Redesigning an antibody against a Pricia DUF5659 protein

The target is a DUF5659 domain-containing protein from Pricia sp.: MYTTSDTALATFLIVSGYPLQGIDYSRPRFKFLFSDSPELKEIASQYIAGRALTEPISFNRINKKVLRILRQQIQWGED

The starting antibody Fv, numbered sequentially along each chain: VH: QVQLQESGPGLVKPSETLSLTCSISGVSISDYQWSWIRQSPGKGLEWIGYINFTGKTNYNPSLKSRLTISVDTSKNQFSLKITSVTAADTAVYYCASADIISAYYLDYWGQGTPVTVSS VL: EIVLTQSPATLSVSPGGRASLSCRASQSVDDFLSWYQQKPGQAPRLVIYGASNRATDISPRFSGSRSGTDFNLTISRMQSGDFAVYFCQQSIDGRYTFGQGTKLEIK

This is the structural model for those sequences.
């Protein structure tokens, strides 16, 4: 598994065609989980290096989806 | 409401190309990963491959050399081609969807379409 | 390659009874294991996702659990509509892998 707590990186990976497998809500930080691959690591390294390019409308749409799920899960996860 | 419907010929001759289409309604094609799965008595449920809204594909390695999966967003459809078919490709074929933010399970399935490879 | 092994192959249960179906993963899949129900002539239908979460409109009579790489689906107070074939599935490695199925039939 490739993991990150960076919501913007997770959003970038999804918009780049790497589906989110799930979210680990373990404390102290949640983590986004992806199927690891050399291709995913390369595109993540471009993001970390500040060289990521993405289509902004798609990025914003997916980022909103991710944030909505996080808010819902945190609110109801205490049950 | 979300609906997936497979279509295509039910009979294909050996060595020819199997070609199927899945029609999608009730959801945005951009929010989902789109898979083909087949089911046969000998192999059970077998994942064939998927495509997402970016056009990125992932194929089952055992079939990869014979597969093409494509998407037509203007028609809200995605398709499967398998070349050089044999009797081992006889199965019921399903299309299915996974939300791109929760891709570890398949939430919507078509009804399935049987395909027989026979002379 | 991840292999999912289901047991038993066939399970006979009286109506009103309790069924327990097993799925073992050959390596860790975390909680990312799902269960599907398939009735004759129908597509599989999602029942459980994330090891223990019920899909939309699934009866609380269905429950899933995990112990390491061993997963169970339990169905209490069996009804006629619950007799079907059940499959487990994982995708942690980017490939969708299914178990071979457990047929749940009337005793």
């Amino acid at each position: 598994m490739y993991t990150t707590s960076d919501t913007a990186l997770a959003t970038f990976l999804i918009v780049s065609g790497y589906p989110l497998q799930g979210i680990d809500y373990s404390r102290p930080r949640f983590k986004f989980l992806f199927s690891d691959s050399p291709e995913l690591k390369e595109i993540a390294s471009q993001y970390i290096a500040g060289r990521a390019l993405t289509e902004p409308i798609s990025f914003n749409r997916i980022n909103k989806k991710v944030l909505r799920i996080l808010r819902q899960q945190i609110q109801w996860g205490e049950d | 409401q979300v609906q997936l419907q497979e279509s295509g010929p039910g009979l294909v001759k050996p060595s020819e190309t199997l070609s199927l289409t899945c029609s999608i309604s009730g959801v945005s094609i951009s929010d989902y990963q789109w898979s083909w799965i087949r089911q046969s008595p000998g192999k059970g449920l077998e994942w064939i491959g998927y495509i997402n809204f970016t056009g990125k594909t992932n194929y089952n390695p055992s079939l990869k050399s014979r597969l093409t999966i494509s998407v037509d967003t203007s028609k809200n459809q995605f398709s499967l081609k398998i070349t050089s078919v044999t009797a081992a490709d006889t199965a019921v074929y399903y299309c299915a969807s996974a939300d791109i933010i929760s891709a570890y399970y398949l939430d919507y399935w078509g009804q399935g379409t049987p395909v027989t490879v026979s002379s | 390659e991840i292999v999912l092994t289901q047991s038993p192959a066939t399970l006979s249960v009286s109506p009103g009874g309790r069924a327990s179906l097993s799925c073992r993963a050959s390596q860790s899949v975390d909680d990312f294991l799902s269960w599907y129900q398939q009735k004759p002539g129908q597509a599989p239908r999602l029942v459980i996702y994330g090891a223990s979460n019920r899909a939309t409109d699934i009866s609380p009579r269905f429950s899933g659990s995990r112990s390491g790489t061993d997963f169970n689906l339990t169905i209490s107070r069996m009804q006629s509509g619950d007799f079907a074939v059940y499959f487990c599935q994982q995708s942690i490695d980017g490939r969708y892998t299914f178990g071979q199925g457990t047929k749940l039939e009337i005793k």

Every structure and binding effect described here is a computed prediction, not a measurement.

1. Does heavy-chain S102F sacrifice binding strength? Result: Yes, predicted strength falls. Ser102, in CDR-H3, only grazes target Leu20, and with a bulky phenylalanine there the complex cannot be modelled with confidence. The starting antibody remains the template, the best design so far.

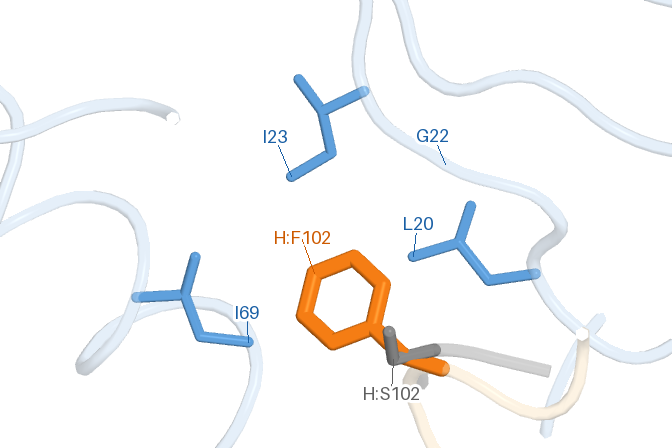
Heavy-chain S102F near target Leu20, Gly22, Ile23 and Ile69, with the old side chain gray, the new one orange and target residues blue. Here and below, any dashes link polar atoms that lie close in one sampled model; a bond that most other predictions lack is treated as absent in the text.

2. Would you expect heavy-chain S102F together with light-chain D30R to destabilise the complex? Result: No, it is likely stabilised, and the pair enters the template. The antibody shifts, and Phe102 lies against target Ile69 and the Ile74–Gly77 loop, a surface that suits a greasy ring. In CDR-L1, Asp30 has no steady contact, while Arg30 brushes target Met1 and Leu33. Given round 1, the arginine seems to let the ring find its place, though it is never tested alone.

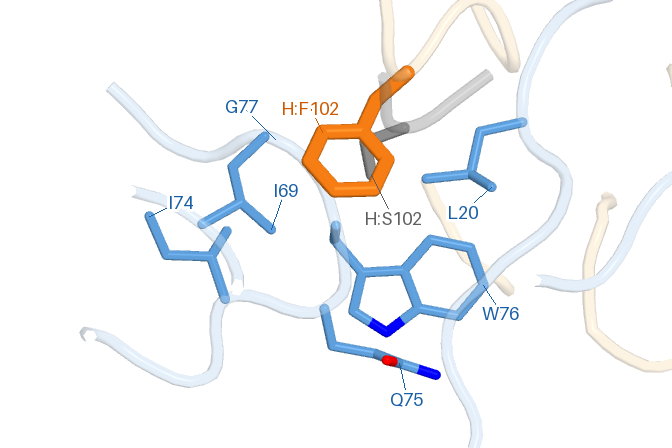
Heavy-chain S102F with target Leu20, Ile69 and Ile74 through Gly77.

3. Would heavy-chain I100L be expected to raise or lower binding relative to the template? Result: Lower it, most likely. Both side chains at this CDR-H3 position rest on target Ile62, so the contacts do not explain the drop. Isoleucine branches closer to the backbone and may fit the loop better.

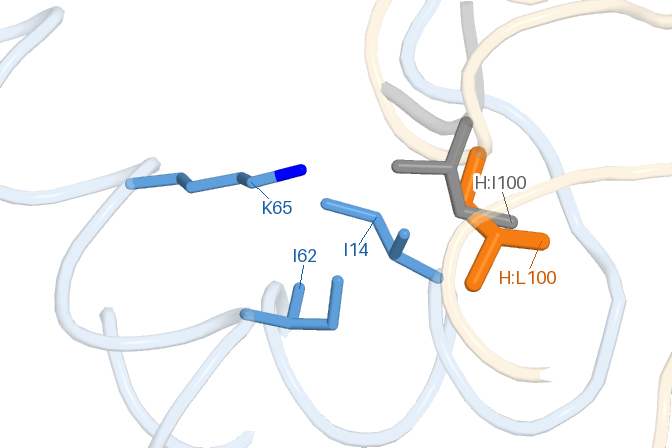
Heavy-chain I100L with target Ile14, Ile62 and Lys65.

4. Is binding gained or reduced with heavy-chain I100P? Result: Sharply reduced, the prediction says. Ile100 leans on target Ile62, whereas the proline version yields no reliable pose. Proline restricts the backbone and lacks an amide hydrogen, which may distort the loop.

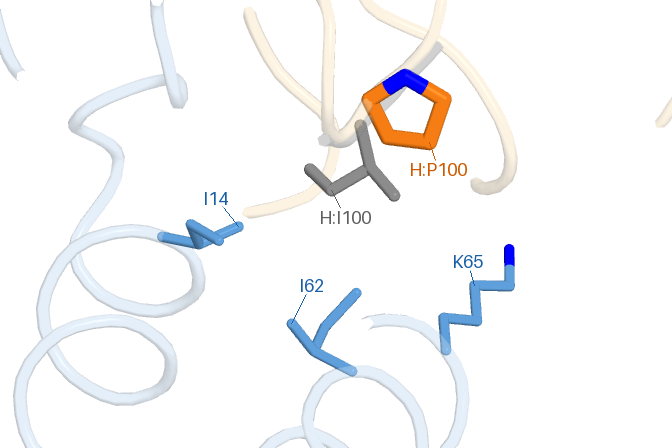
Heavy-chain I100P with target Ile14, Ile62 and Lys65.

5. Does light-chain S91R cost binding strength? Result: No, predicted strength is about the same. In CDR-L3, Ser91 skims target Gln21, while the longer arginine reaches target Pro19. Its charge finds no partner, which may be why the extra reach adds nothing. The template keeps serine.

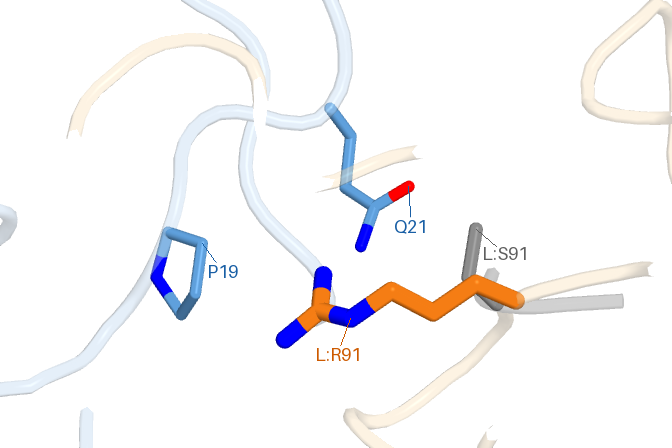
Light-chain S91R with target Pro19 and Gln21.

6. Would you expect heavy-chain I100V and Y104F to destabilise the complex? Result: Yes, it is likely destabilised. The shorter Val100 only grazes target Ile14, Ile62 and Lys65. Nearby in CDR-H3, Phe104 still meets target Trp76 but, lacking a hydroxyl, loses the tyrosine's hydrogen bonds to the backbone of target Gln21 and Gly22. Either replacement could be responsible.

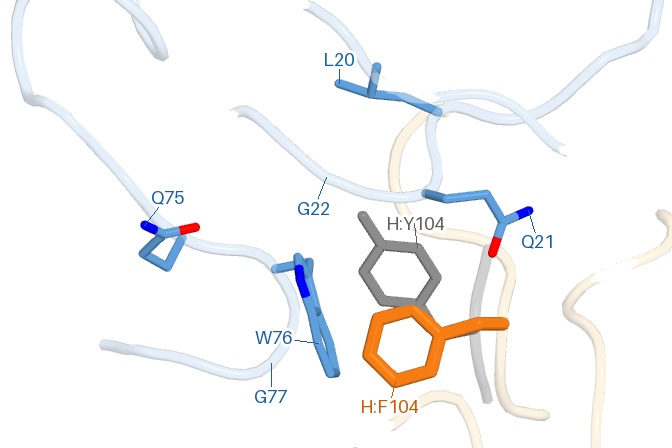
Heavy-chain Y104F with target Leu20 through Gly22 and Gln75 through Gly77.

7. Should heavy-chain I100W with light-chain F32H raise or lower binding? Result: Lower it steeply, most likely. In the template, Ile100 touches target Ile62, and Phe32 of CDR-L1 lies against target Gln21 and Trp76. The variant has no trustworthy pose. Tryptophan may be too big or histidine too polar, but their effects cannot be separated.

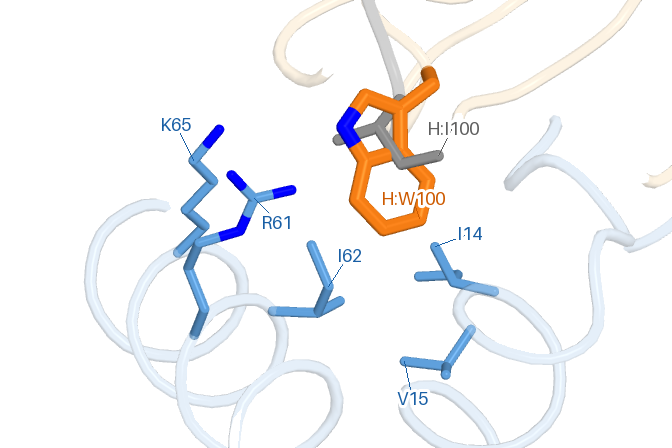
Heavy-chain I100W with target Ile14, Val15, Arg61, Ile62 and Lys65.

8. Is binding gained or reduced with heavy-chain I101G? Result: Greatly reduced, as modelled. Ile101 of CDR-H3 nestles among target Ile14, Leu20, Ile62, Lys65 and Ile69, whereas glycine scarcely reaches the first two. The antibody shifts and heavy-chain Phe102 loses target Trp76, suggesting that Ile101 is a hydrophobic anchor for the loop.

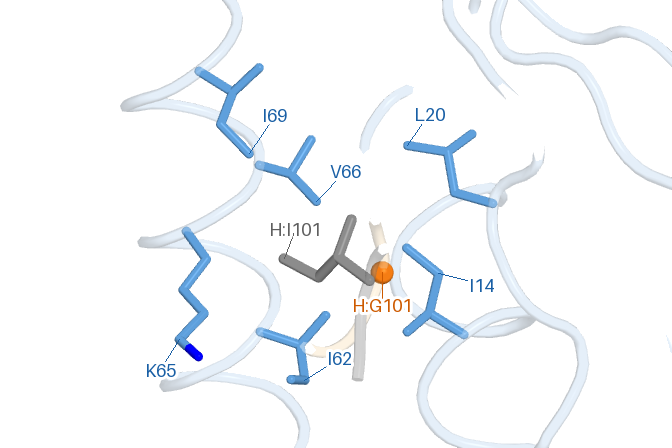
Heavy-chain I101G with target Ile14, Leu20, Ile62, Lys65, Val66 and Ile69.

9. Do heavy-chain F102Y and Y104L sacrifice binding strength? Result: Yes, predicted strength drops. Tyr102 keeps target Ile69 and Trp76 and adds Leu20, but gives up Ile74, Gln75 and Gly77. Leu104 holds on to target Trp76 but cannot make the tyrosine's hydrogen bonds. That loss echoes round 6, though neither round isolates it.

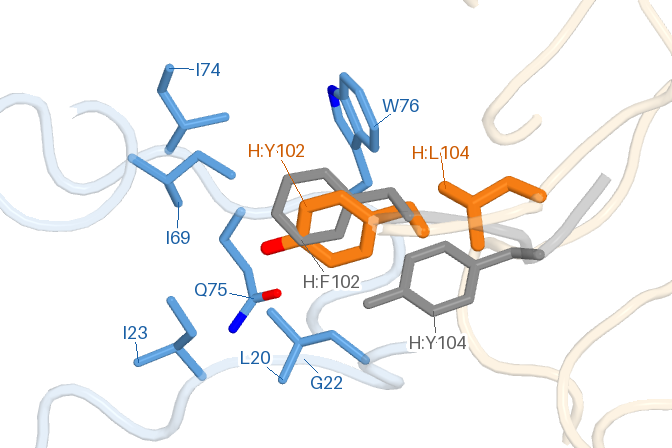
Heavy-chain F102Y and Y104L with target Leu20, Gly22, Ile23, Ile69 and Ile74 through Trp76.

10. Would you expect heavy-chain F102H and A103I to destabilise the complex? Result: Yes, it is likely less stable. Ile103 keeps alanine's contact with target Pro19, and adds target Gln21 and a backbone hydrogen bond to Leu20. The more polar His102, however, leaves target Ile69 and the Ile74–Gly77 loop, only brushing Leu20. That lost packing plausibly outweighs the gains.

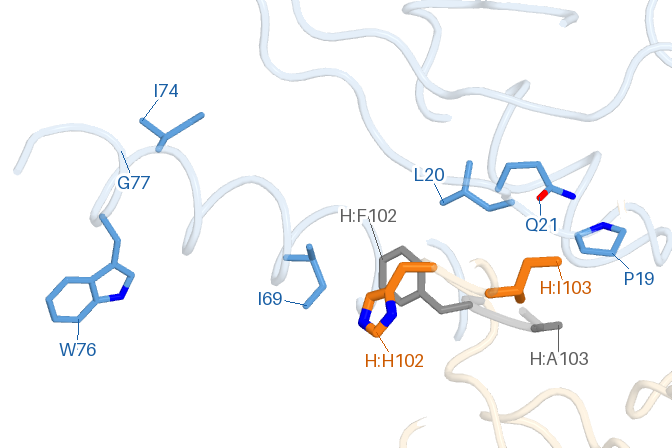
Heavy-chain F102H and A103I with target Pro19 through Gln21, Ile69, Ile74, Trp76 and Gly77.

11. Would heavy-chain I101P be expected to raise or lower binding? Result: Lower it by a wide margin, most likely. Isoleucine fills the patch around target Ile14, Ile62 and Ile69, while proline gives no dependable model. Like glycine, it probably cannot fill that space, and it may also bend the loop.

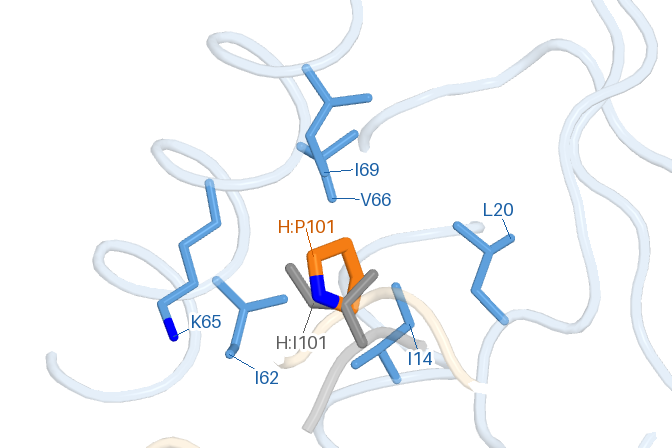
Heavy-chain I101P with target Ile14, Leu20, Ile62, Lys65, Val66 and Ile69.

12. Is binding gained or reduced with light-chain Y49L? Result: Gained, by prediction, and Leu49 joins the template. At this framework position, tyrosine touches target Trp76 and Glu78, while leucine touches only Trp76. A compact nonpolar side chain may suit the tryptophan without crowding the charged glutamate.

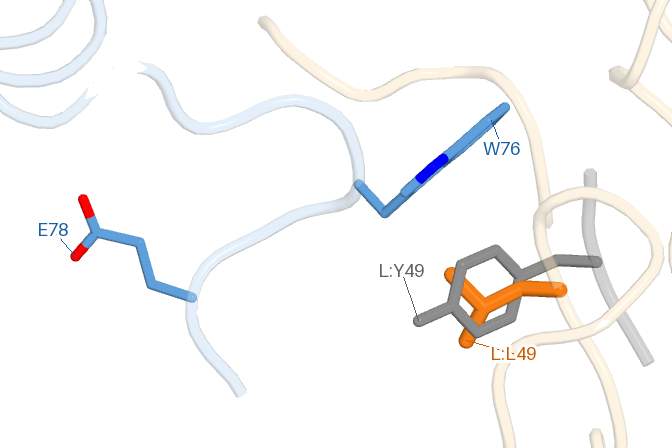
Light-chain Y49L with target Trp76 and Glu78.

13. Does heavy-chain N52T sacrifice binding strength? Result: No, predicted strength improves, and the template takes Thr52. In CDR-H2, asparagine's hydrogen bond to the backbone of target Val15 gives way to threonine packing against target Gly17 and Pro19. The salt bridge to target Lys65 also passes from heavy-chain Asp31 to Asp99, amid other rearrangements. A small branched side chain may fit this loop more snugly.

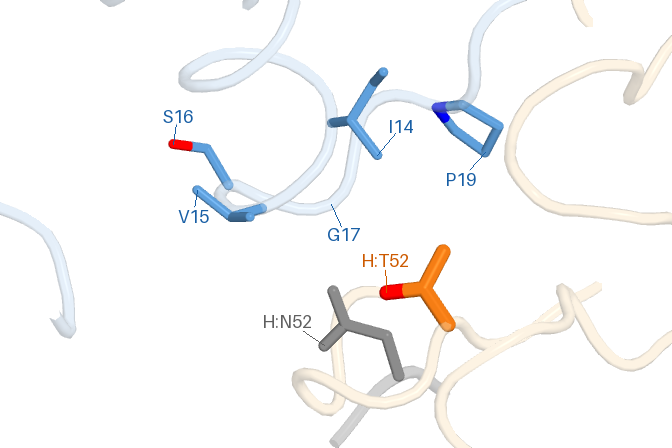
Heavy-chain N52T with target Ile14 through Gly17 and Pro19.

14. Would you expect light-chain D31I and I92T to destabilise the complex? Result: Yes, it is likely to be severely destabilised. In CDR-L1, Ile31 touches target Trp76 as the aspartate does, but lacks its charge. In CDR-L3, Thr92 retains a backbone hydrogen bond to target Ser35 but loses isoleucine's contact with target Met1. This round cannot apportion the blame.

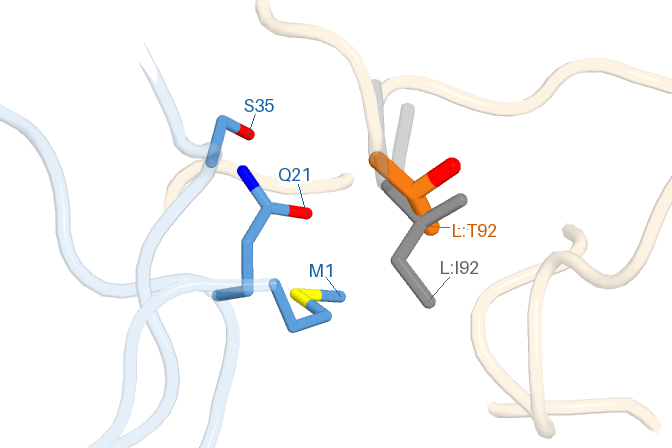
Light-chain I92T with target Met1, Gln21 and Ser35.

15. Should light-chain D31N raise or lower binding? Result: Lower it substantially, most likely. Asparagine is about the size of aspartate, yet has no steady hold on target Trp76. Heavy-chain Phe102 also loses target Gly77, and heavy-chain Tyr104 loses a hydrogen bond to the Trp76 backbone. With round 14, this suggests the negative charge matters, although no salt bridge to the target explains why.

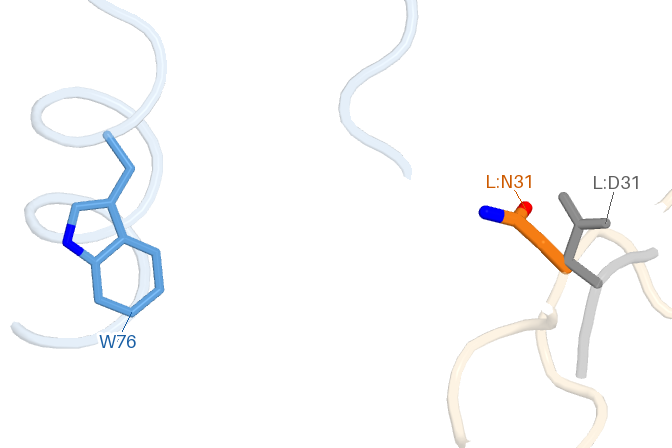
Light-chain D31N with target Trp76.

16. Is binding gained or reduced with heavy-chain L106F? Result: Gained, as computed, so Phe106 enters the template. Neither side chain steadily touches the target, so the effect is presumably indirect, perhaps through bracing the base of CDR-H3. Heavy-chain Ser28 and Ser30 gain hydrogen bonds to target Arg61, and heavy-chain Asp31 takes back the salt bridge to target Lys65. Heavy-chain Asp99 no longer sits near the like-charged target Glu78.

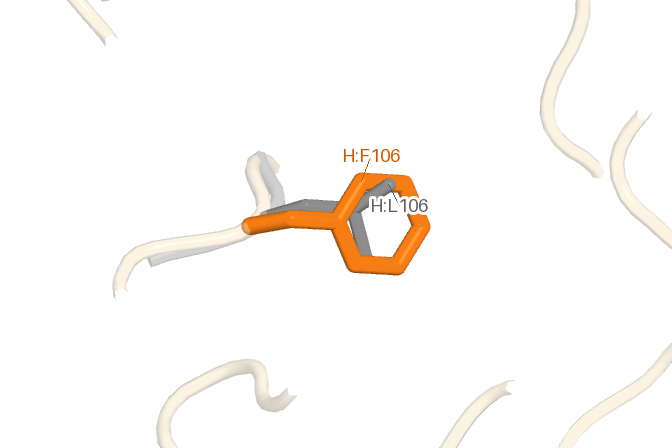
Heavy-chain L106F, with the old binder laid onto the new pose and no target residue close enough to draw.

17. Does heavy-chain F53W sacrifice binding strength? Result: Yes, the predicted loss is large. Phe53 of CDR-H2 sits against target Val15 and Ser58, while tryptophan only grazes Val15. The hydrogen bonds to target Arg61 and the salt bridge to target Lys65 gained in round 16 vanish too. The larger ring probably fits poorly and dislodges neighbouring CDR-H1.

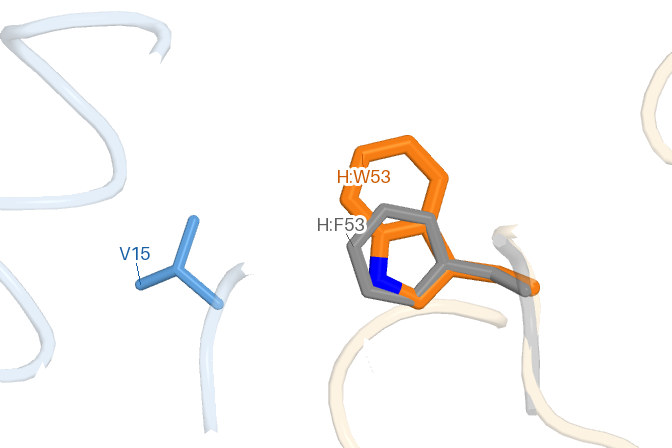
Heavy-chain F53W with target Val15, the old binder laid onto the new pose.

The best design is the template from round 16, carrying heavy-chain N52T, S102F and L106F and light-chain D30R and Y49L. Its interface is modelled confidently, and it is predicted to bind far better than the start.

Its sequence is: VH: QVQLQESGPGLVKPSETLSLTCSISGVSISDYQWSWIRQSPGKGLEWIGYITFTGKTNYNPSLKSRLTISVDTSKNQFSLKITSVTAADTAVYYCASADIIFAYYFDYWGQGTPVTVSS VL: EIVLTQSPATLSVSPGGRASLSCRASQSVRDFLSWYQQKPGQAPRLVILGASNRATDISPRFSGSRSGTDFNLTISRMQSGDFAVYFCQQSIDGRYTFGQGTKLEIK

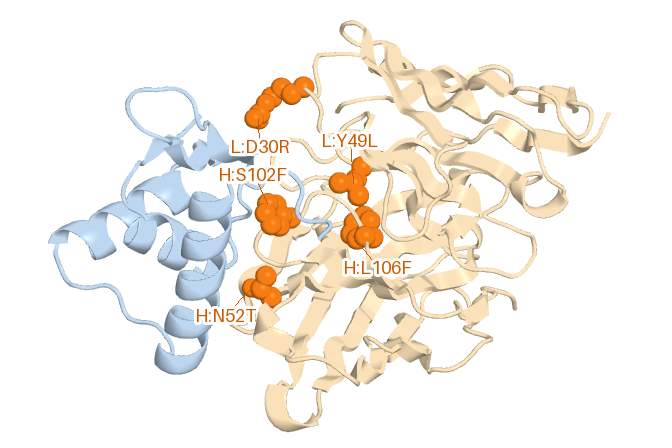
The whole final complex, with the target pale blue, the binder pale orange and side chains that differ from the start as orange spheres.

What does this target want? The predictions favor a hydrophobic CDR-H3, with heavy-chain Ile100 and Ile101 against target Ile14, Ile62 and Ile69, and Phe102 along the target's Ile74–Gly77 loop, provided light-chain Arg30 accompanies it. Around target Trp76, they favor heavy-chain Tyr104 with its hydroxyl, and on the light chain an acidic Asp31, an aromatic Phe32 and a compact Leu49.

Elsewhere on the heavy chain, they favor a small Thr52 by target Gly17, Phe53 against target Val15 and Ser58, and Phe106 behind the interface. Ser28, Ser30 and Asp31 of that chain supply polar partners for target Arg61 and Lys65, though no round replaces them. The predictions argue most strongly against proline at heavy-chain 100 or 101, glycine at 101, tryptophan at 53, and removing the charge of light-chain Asp31.